Shaping a Helical Minibinder Against a Phasin Domain Protein

The starting design is an 82-residue minibinder whose two helices lie along a helical stretch of its target, a phasin domain-containing protein from Rhodoferax saidenbachensis. All structures and binding changes here come from computer predictions rather than experiments.

Target: MEKIMKTELEPHAVEGRLAEVPEGADDSLNSAFQKNAGDAVNAIAAAEEVIALATAIAKKALDISLMHQTSSIELILQAAQATLATTEVAVQKTLMEAKASALKTLELARTIKGERPVSAKKKPVRSRQSRLPS

Starting design: DDEDEDETEDQRKLRKIKRLLEKAKRVLKRHGPKFKKHLNDIFKSIKSGDFDKAEKYIEKFDKQMDKFKKEYKEVKKELKKV

Here is the predicted structure of the unmutated complex.
């Protein structure tokens, strides 16, 4: 190990990792991806809990309707519909953000290491093959 | 003569709402761990420098999103008909 590239305290990219990039840069994108991935997992868990609450409310309303002939069925239906719509949007949004973050992290990691075989995001092929002209 | 279970229309709708909400929860419960696994596999592949594998796992994640979206939307459609 040569001292010449002796690393003092600094990261000393000294390391012969050629195409090496300061790991700090990669770590920052990896941290963002991990955060977005965690948010997606947490959003799914939160959606499960919110749906469980809505389910319990519908179950209680069913139990009560034997006594009251519940006149609020439309309200419960609307609440259930809103719950599913809101949770779908939240979960899909966080999943898409996690995907986008993963793609960014992967693209940067490839560029830094010089492995950029893809002609890049030139218009991804979008799978046009299924696109029949209407 | 109602030999059906003496159930009002409102009670029937409430039970269907409950069942559809439980079905939506099951869709989340089934897909959630798969998303978590794919996200972990993506992270590990990027960290280890296996970028082709990472790209493959991102594709799997994307396909899982499509499956989830389709299954969840079907539950929403059924709920709308209640």
């Amino acid at each position: 190990m040569e001292k010449i590239m002796k690393t003092e305290l600094e990261p000393h990219a000294v390391e012969g990792r050629l195409a090496e990039v300061p790991e700090g840069a990669d770590d920052s994108l990896n941290s963002a991806f991990q955060k977005n991935a965690g948010d997606a997992v947490n959003a799914i868990a939160a959606a499960e809990e919110v749906i469980a609450l809505a389910t319990a409310i519908a179950k209680k309303a069913l139990d009560i309707s034997l006594m009251h002939q519940t006149s609020s069925i439309e309200l419960i239906l609307q609440a259930a519909q809103a719950t599913l719509a809101t949770t779908e949007v939240a979960v899909q949004k966080t999943l898409m953000e996690a995907k986008a973050s993963a793609l960014k992290t992967l693209e940067l990691a490839r560029t830094i290491k010089g492995e950029r075989p893809v002609s890049a995001k030139k218009k991804p092929v979008r799978s046009r093959q299924s696109r029949l002209p209407s | 003569d109602d030999e059906d279970e003496d159930e009002t229309e409102d009670q029937r709708k409430l039970r269907k709402i409950k069942r559809l909400l439980e079905k939506a929860k099951r869709v989340l419960k089934r897909h959630g761990p798969k998303f978590k696994k794919h996200l972990n596999d993506i992270f590990k592949s990027i960290k280890s420098g296996d970028f082709d594998k990472a790209e493959k796992y991102i594709e799997k994640f994307d396909k899982q999103m499509d499956k989830f979206k389709k299954e969840y939307k079907e539950v929403k459609k059924e709920l709308k008909k209640v």

The interface is long and mostly hydrophobic. On the binder's first helix, L14, I17, L21 and L28 meet target residues including L62, L77, L84 and I44. On its second, F51, F61 and Y72 rest against target L106, L95 and L84, respectively, with salt bridges nearby. Each variant is built on the running best and compared with it.

1. Changing I to S at position 17, L to W at position 21 and F to I at position 51 is predicted to diminish binding sharply. S17 gives up packing against target I76 and only grazes L77, while binder I51 loses target A109, K113 and E115. Binder W21 keeps the leucine's partners and adds target A58, so lost packing at the other two sites may be the problem.

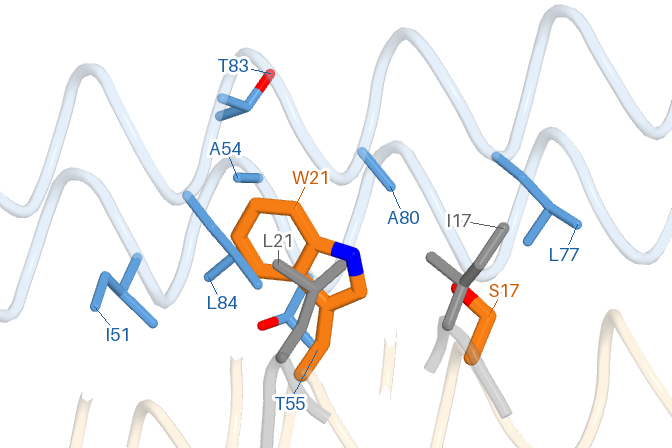
L21W and I17S near target I51, T55, L77 and L84, with old side chains gray, new ones orange and target residues blue. Dashes in these pictures mark polar contacts in a single prediction; some don't hold up in repeat predictions, and the text doesn't count them.

2. With A to G at position 54, E to D at position 55 and I to L at position 58, predicted binding is essentially unchanged. The shorter D55 still forms a salt bridge with target R110, L58 trades target A102 for K99, and G54 loosens its contact with target L106. The starting design remains the running best.

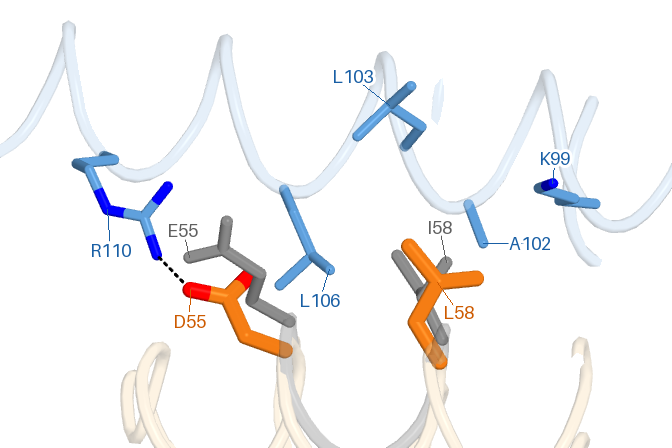
I58L and E55D with target K99, A102, L103, L106 and R110.

3. Pairing L to A at position 14 with D to N at position 41 is predicted to boost binding. The leucine touches target A61, L62, I73 and I76, whereas alanine keeps only L62, and position 41 has no steady contact either way. The contacts do not explain the gain, though a smaller side chain might let the helices settle better. This becomes the running best.

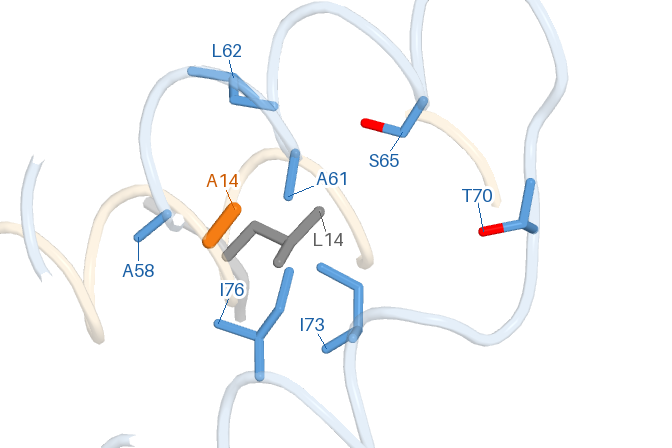
L14A with target A61, L62, I73 and I76.

4. The next variant, L to S at position 28 and L to F at position 39, is predicted to diminish binding. F39 reaches more of the target, including F33, N36 and A98. But small, polar S28 only brushes target I44 and A47 and loses E48, plausibly leaving a hydrophobic patch underfilled.

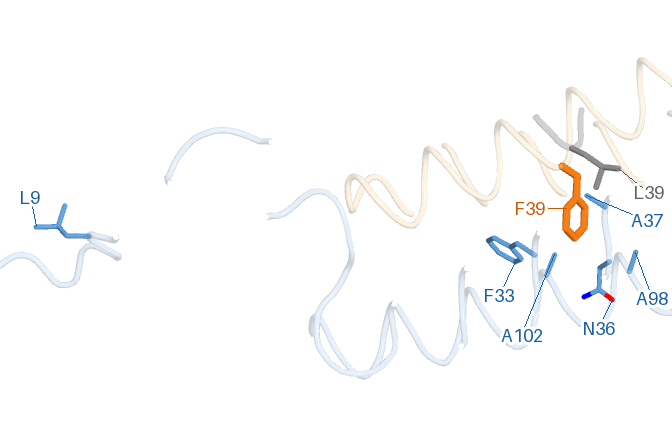
L39F with target F33, N36, A37 and A98.

5. Predicted binding falls steeply with P to M at position 33, F to W at position 61 and Y to T at position 72. T72 hydrogen-bonds to target E88 but loses the tyrosine's hold on L84 and T87, a likely cost. W61 adds target A98, and position 33 stays off the interface.

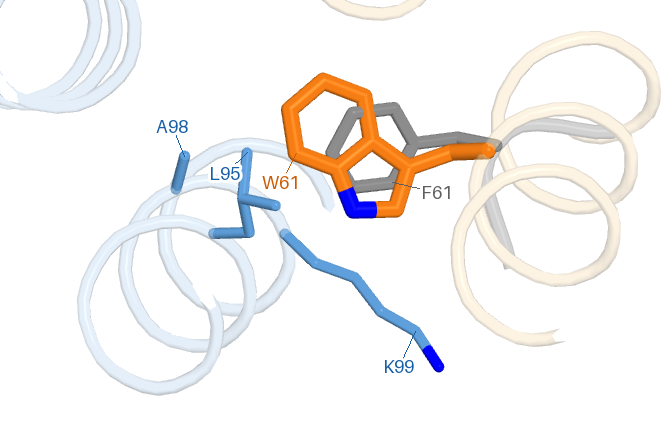
F61W with target L95, A98 and K99.

6. Together, D to W at position 52, E to Y at position 55 and Y to V at position 72 are predicted to diminish binding. W52 finds no steady partner, and Y55 replaces the salt bridge to target R110 with a hydrogen bond and packing. V72 touches only target E88, again suggesting that a short side chain cannot cover this site.

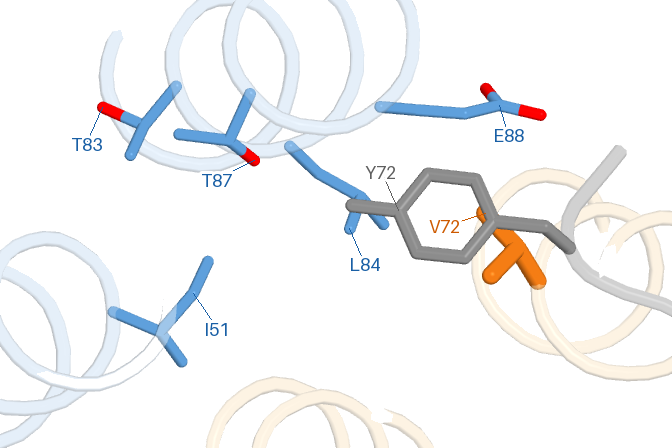
Y72V with target L84, T87 and E88.

7. Mutating K to T at position 34, F to M at position 61 and V to I at position 75 lowers predicted binding. The mutated sites keep much the same contacts, with M61 still against target L95 and K99. Elsewhere, binder L21, A24 and L28 each lose a partner, so a flexible methionine may support the fit less well than a ring.

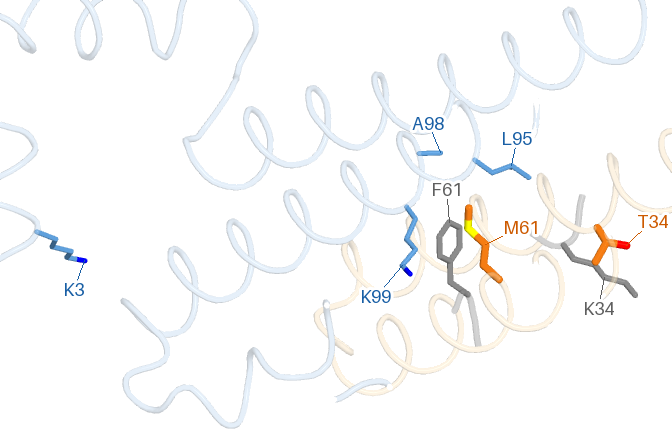
F61M and K34T with target K3, L95, A98 and K99.

8. L to H at position 21 with F to V at position 51 is predicted to diminish binding. H21 hydrogen-bonds to target T55 but puts a polar ring among I51, A54, A80 and L84. Binder V51 loses target A109 and K113, and the binder shifts. Either mutation could be responsible.

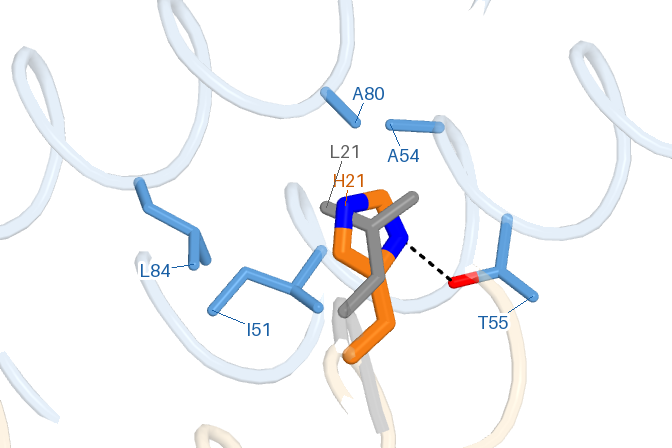
L21H with target I51, A54, T55, A80 and L84.

9. Weaker binding is predicted for Q to R at position 11, D to W at position 52 and D to W at position 62. R11 loses target L62, and W52 again has no steady contact. W62 lies against target K99 but cannot form the aspartate's salt bridge, probably a poor trade.

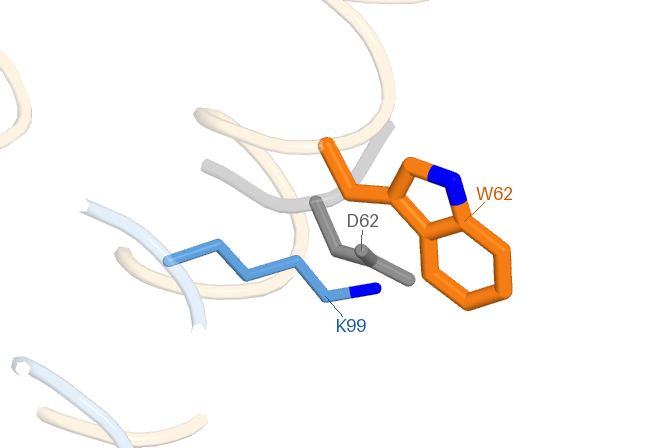
D62W with target K99.

10. R to A at position 15 and Y to F at position 72 leave predicted binding about level. Position 15 has no steady contact. F72 loses the hydrogen bonds to target T87 and the L84 backbone, yet packs against I51, L84 and E88, suggesting that the ring matters more than the hydroxyl. Neither mutation is kept.

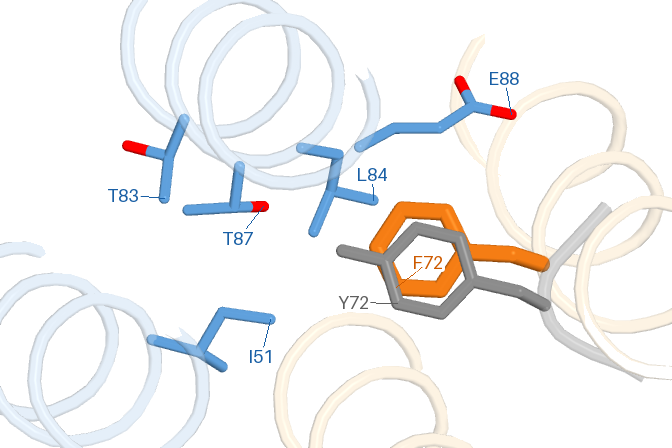
Y72F with target I51, L84, T87 and E88.

11. Combining G to S at position 32, F to L at position 35 and M to F at position 65 is predicted to diminish binding. S32 gains packing against target I44, and F65 adds target Q92. L35, however, keeps target L95 while losing I44, so spanning both may take the larger phenylalanine.

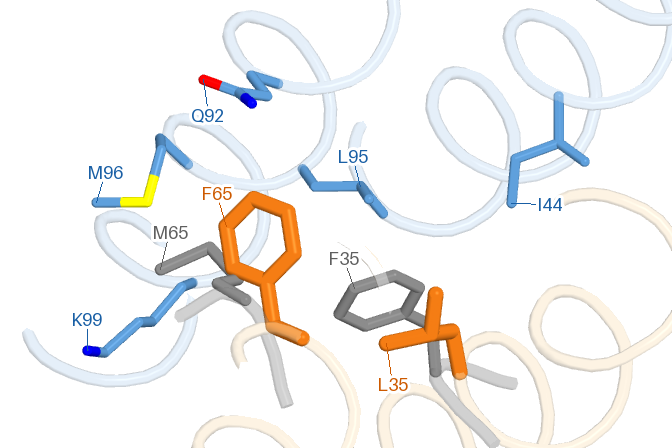
M65F and F35L with target I44, Q92, L95 and M96.

12. K to F at position 13, I to H at position 17 and Y to N at position 72 bring a large drop in predicted binding. The original residues touch target I73, I76, L77 and L84, but the variant cannot be placed reliably, so its contacts are unknown. Polar replacements at two hydrophobic sites are a plausible cause.

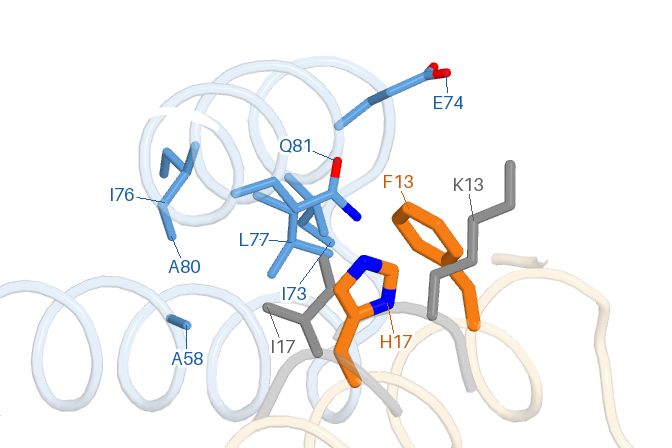
I17H and K13F with target I73, I76 and L77.

13. With A to V at position 14 and F to L at position 51, predicted binding holds steady. V14, like alanine, touches only target L62. L51 loses target K113 but retains L106, R110 and A109, the last of which isoleucine and valine both miss. The running best stays.

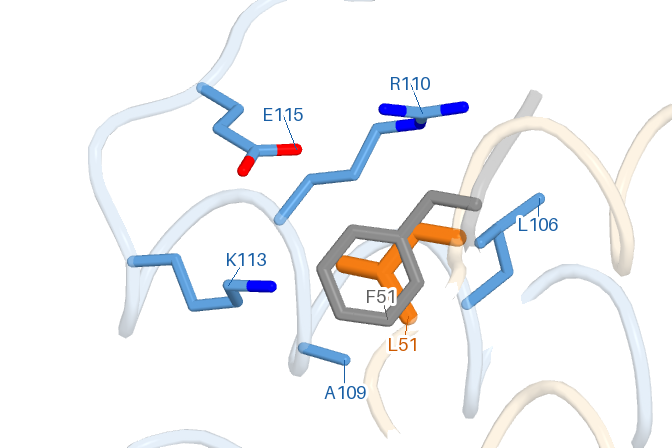
F51L with target L106, A109, R110 and K113.

14. A to L at position 14, F to M at position 35 and K to L at position 47 are predicted to diminish binding. L14 regains its original contacts, with no evident benefit. M35 loses target I44, just as leucine does there, and L47 only skims target N30.

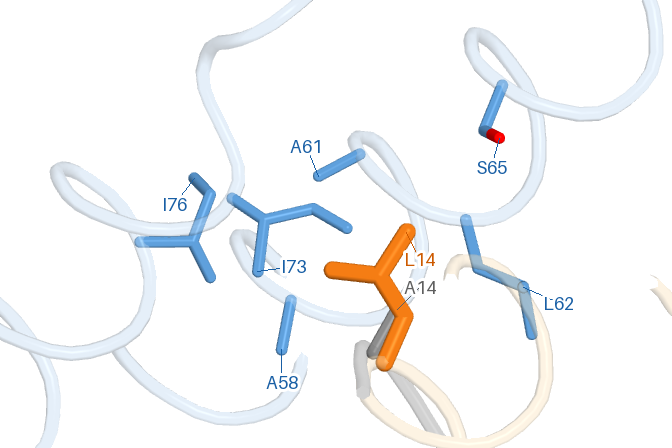
A14L with target A61, L62, I73 and I76.

15. A boost in binding is predicted for L to N at position 20, K to E at position 25 and L to F at position 28. F28 lets go of target I44 but adds I51 and V91, spanning two hydrophobic stretches. E25 packs more firmly on target I51 and A52, while N20 has no steady contact. The binder shifts, and its K18 gains a salt bridge to target D63, so the benefit may come from the new fit as a whole. This is now the running best.

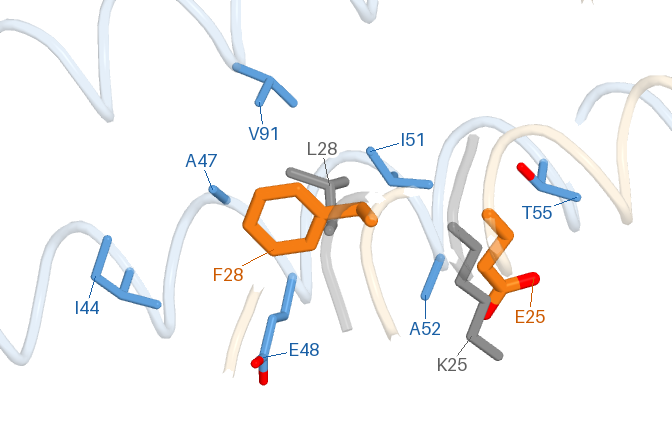
L28F and K25E with target A47, E48, I51, A52 and V91.

16. Changing A to L at position 14, F to Y at position 43 and F to Y at position 61 is predicted to diminish binding greatly. F43 nestles among target F33, N36, A37, A40, A102 and T105, whereas Y43 touches only F33 and Q34, perhaps because its hydroxyl does not fit. Y61 adds a hydrogen bond to the target L95 backbone and L14 recovers its old partners, but the salt bridge to target D63 disappears.

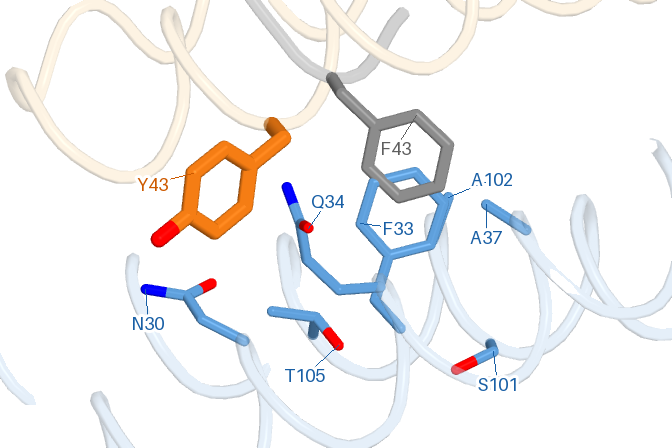
F43Y with target F33, Q34, A37, A102 and T105.

17. G to K at position 32, K to L at position 36 and K to F at position 69 are predicted to boost binding. K32 forms a salt bridge with target E48, and L36 adds target V41 alongside I44. Where lysine only grazes the surface, F69 lies across target E88, V91, Q92 and L95. Binder K73 also pairs with target E88. Added hydrophobic cover and charge pairing probably both contribute, and all three mutations are kept.

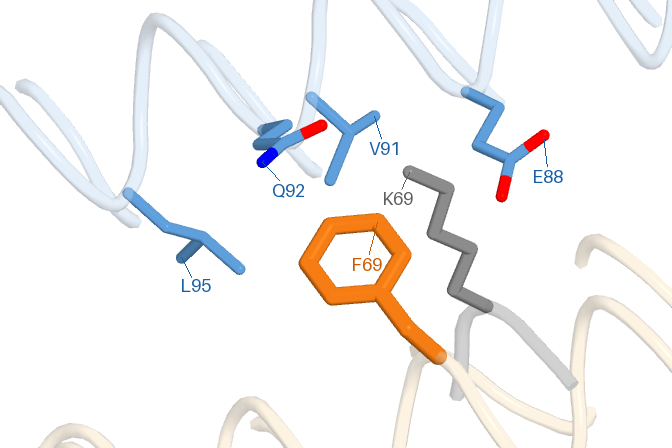
K69F with target E88, V91, Q92 and L95.

The best design carries the mutations from variants 3, 15 and 17. It is predicted to bind far better than the start, with a confidently modelled interface.

Final design: DDEDEDETEDQRKARKIKRNLEKAERVFKRHKPKFLKHLNNIFKSIKSGDFDKAEKYIEKFDKQMDKFFKEYKEVKKELKKV

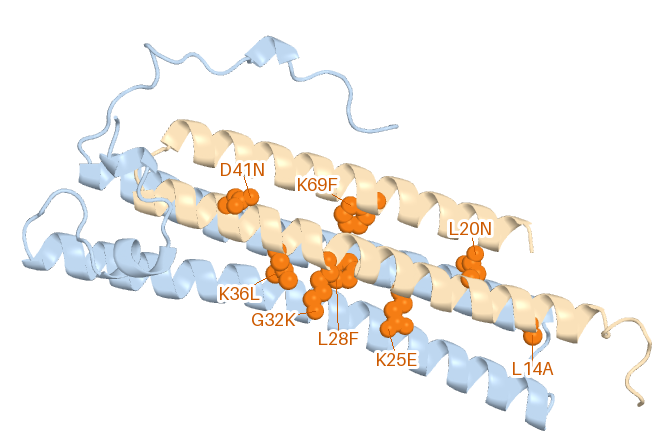
The final complex, with the target pale blue, the binder pale orange and side chains that differ from the start as orange spheres.

What does this target want? Since the mutations come in groups, individual preferences remain inferences, but the predictions favor a long hydrophobic strip. On the binder, that means aliphatic residues at 17, 21 and 36, and phenylalanine at 28, 35, 43, 61 and 69, covering target patches around F33, I44, I51, L77, V91 and L95. Binder position 72 suits tyrosine or phenylalanine against target L84, position 51 suits phenylalanine or leucine near target L106 and A109, and position 14 does best with alanine or valine.

Around that strip, the predictions favor complementary charges: binder K18 with target D63, K32 with E48, an acid at 55 with R110, and D62 with K99. They disfavor polar residues at binder positions 17, 21 and 28, short side chains at 72, beta-branched ones at 51, tyrosine at 43, and bulky rings in place of salt bridges.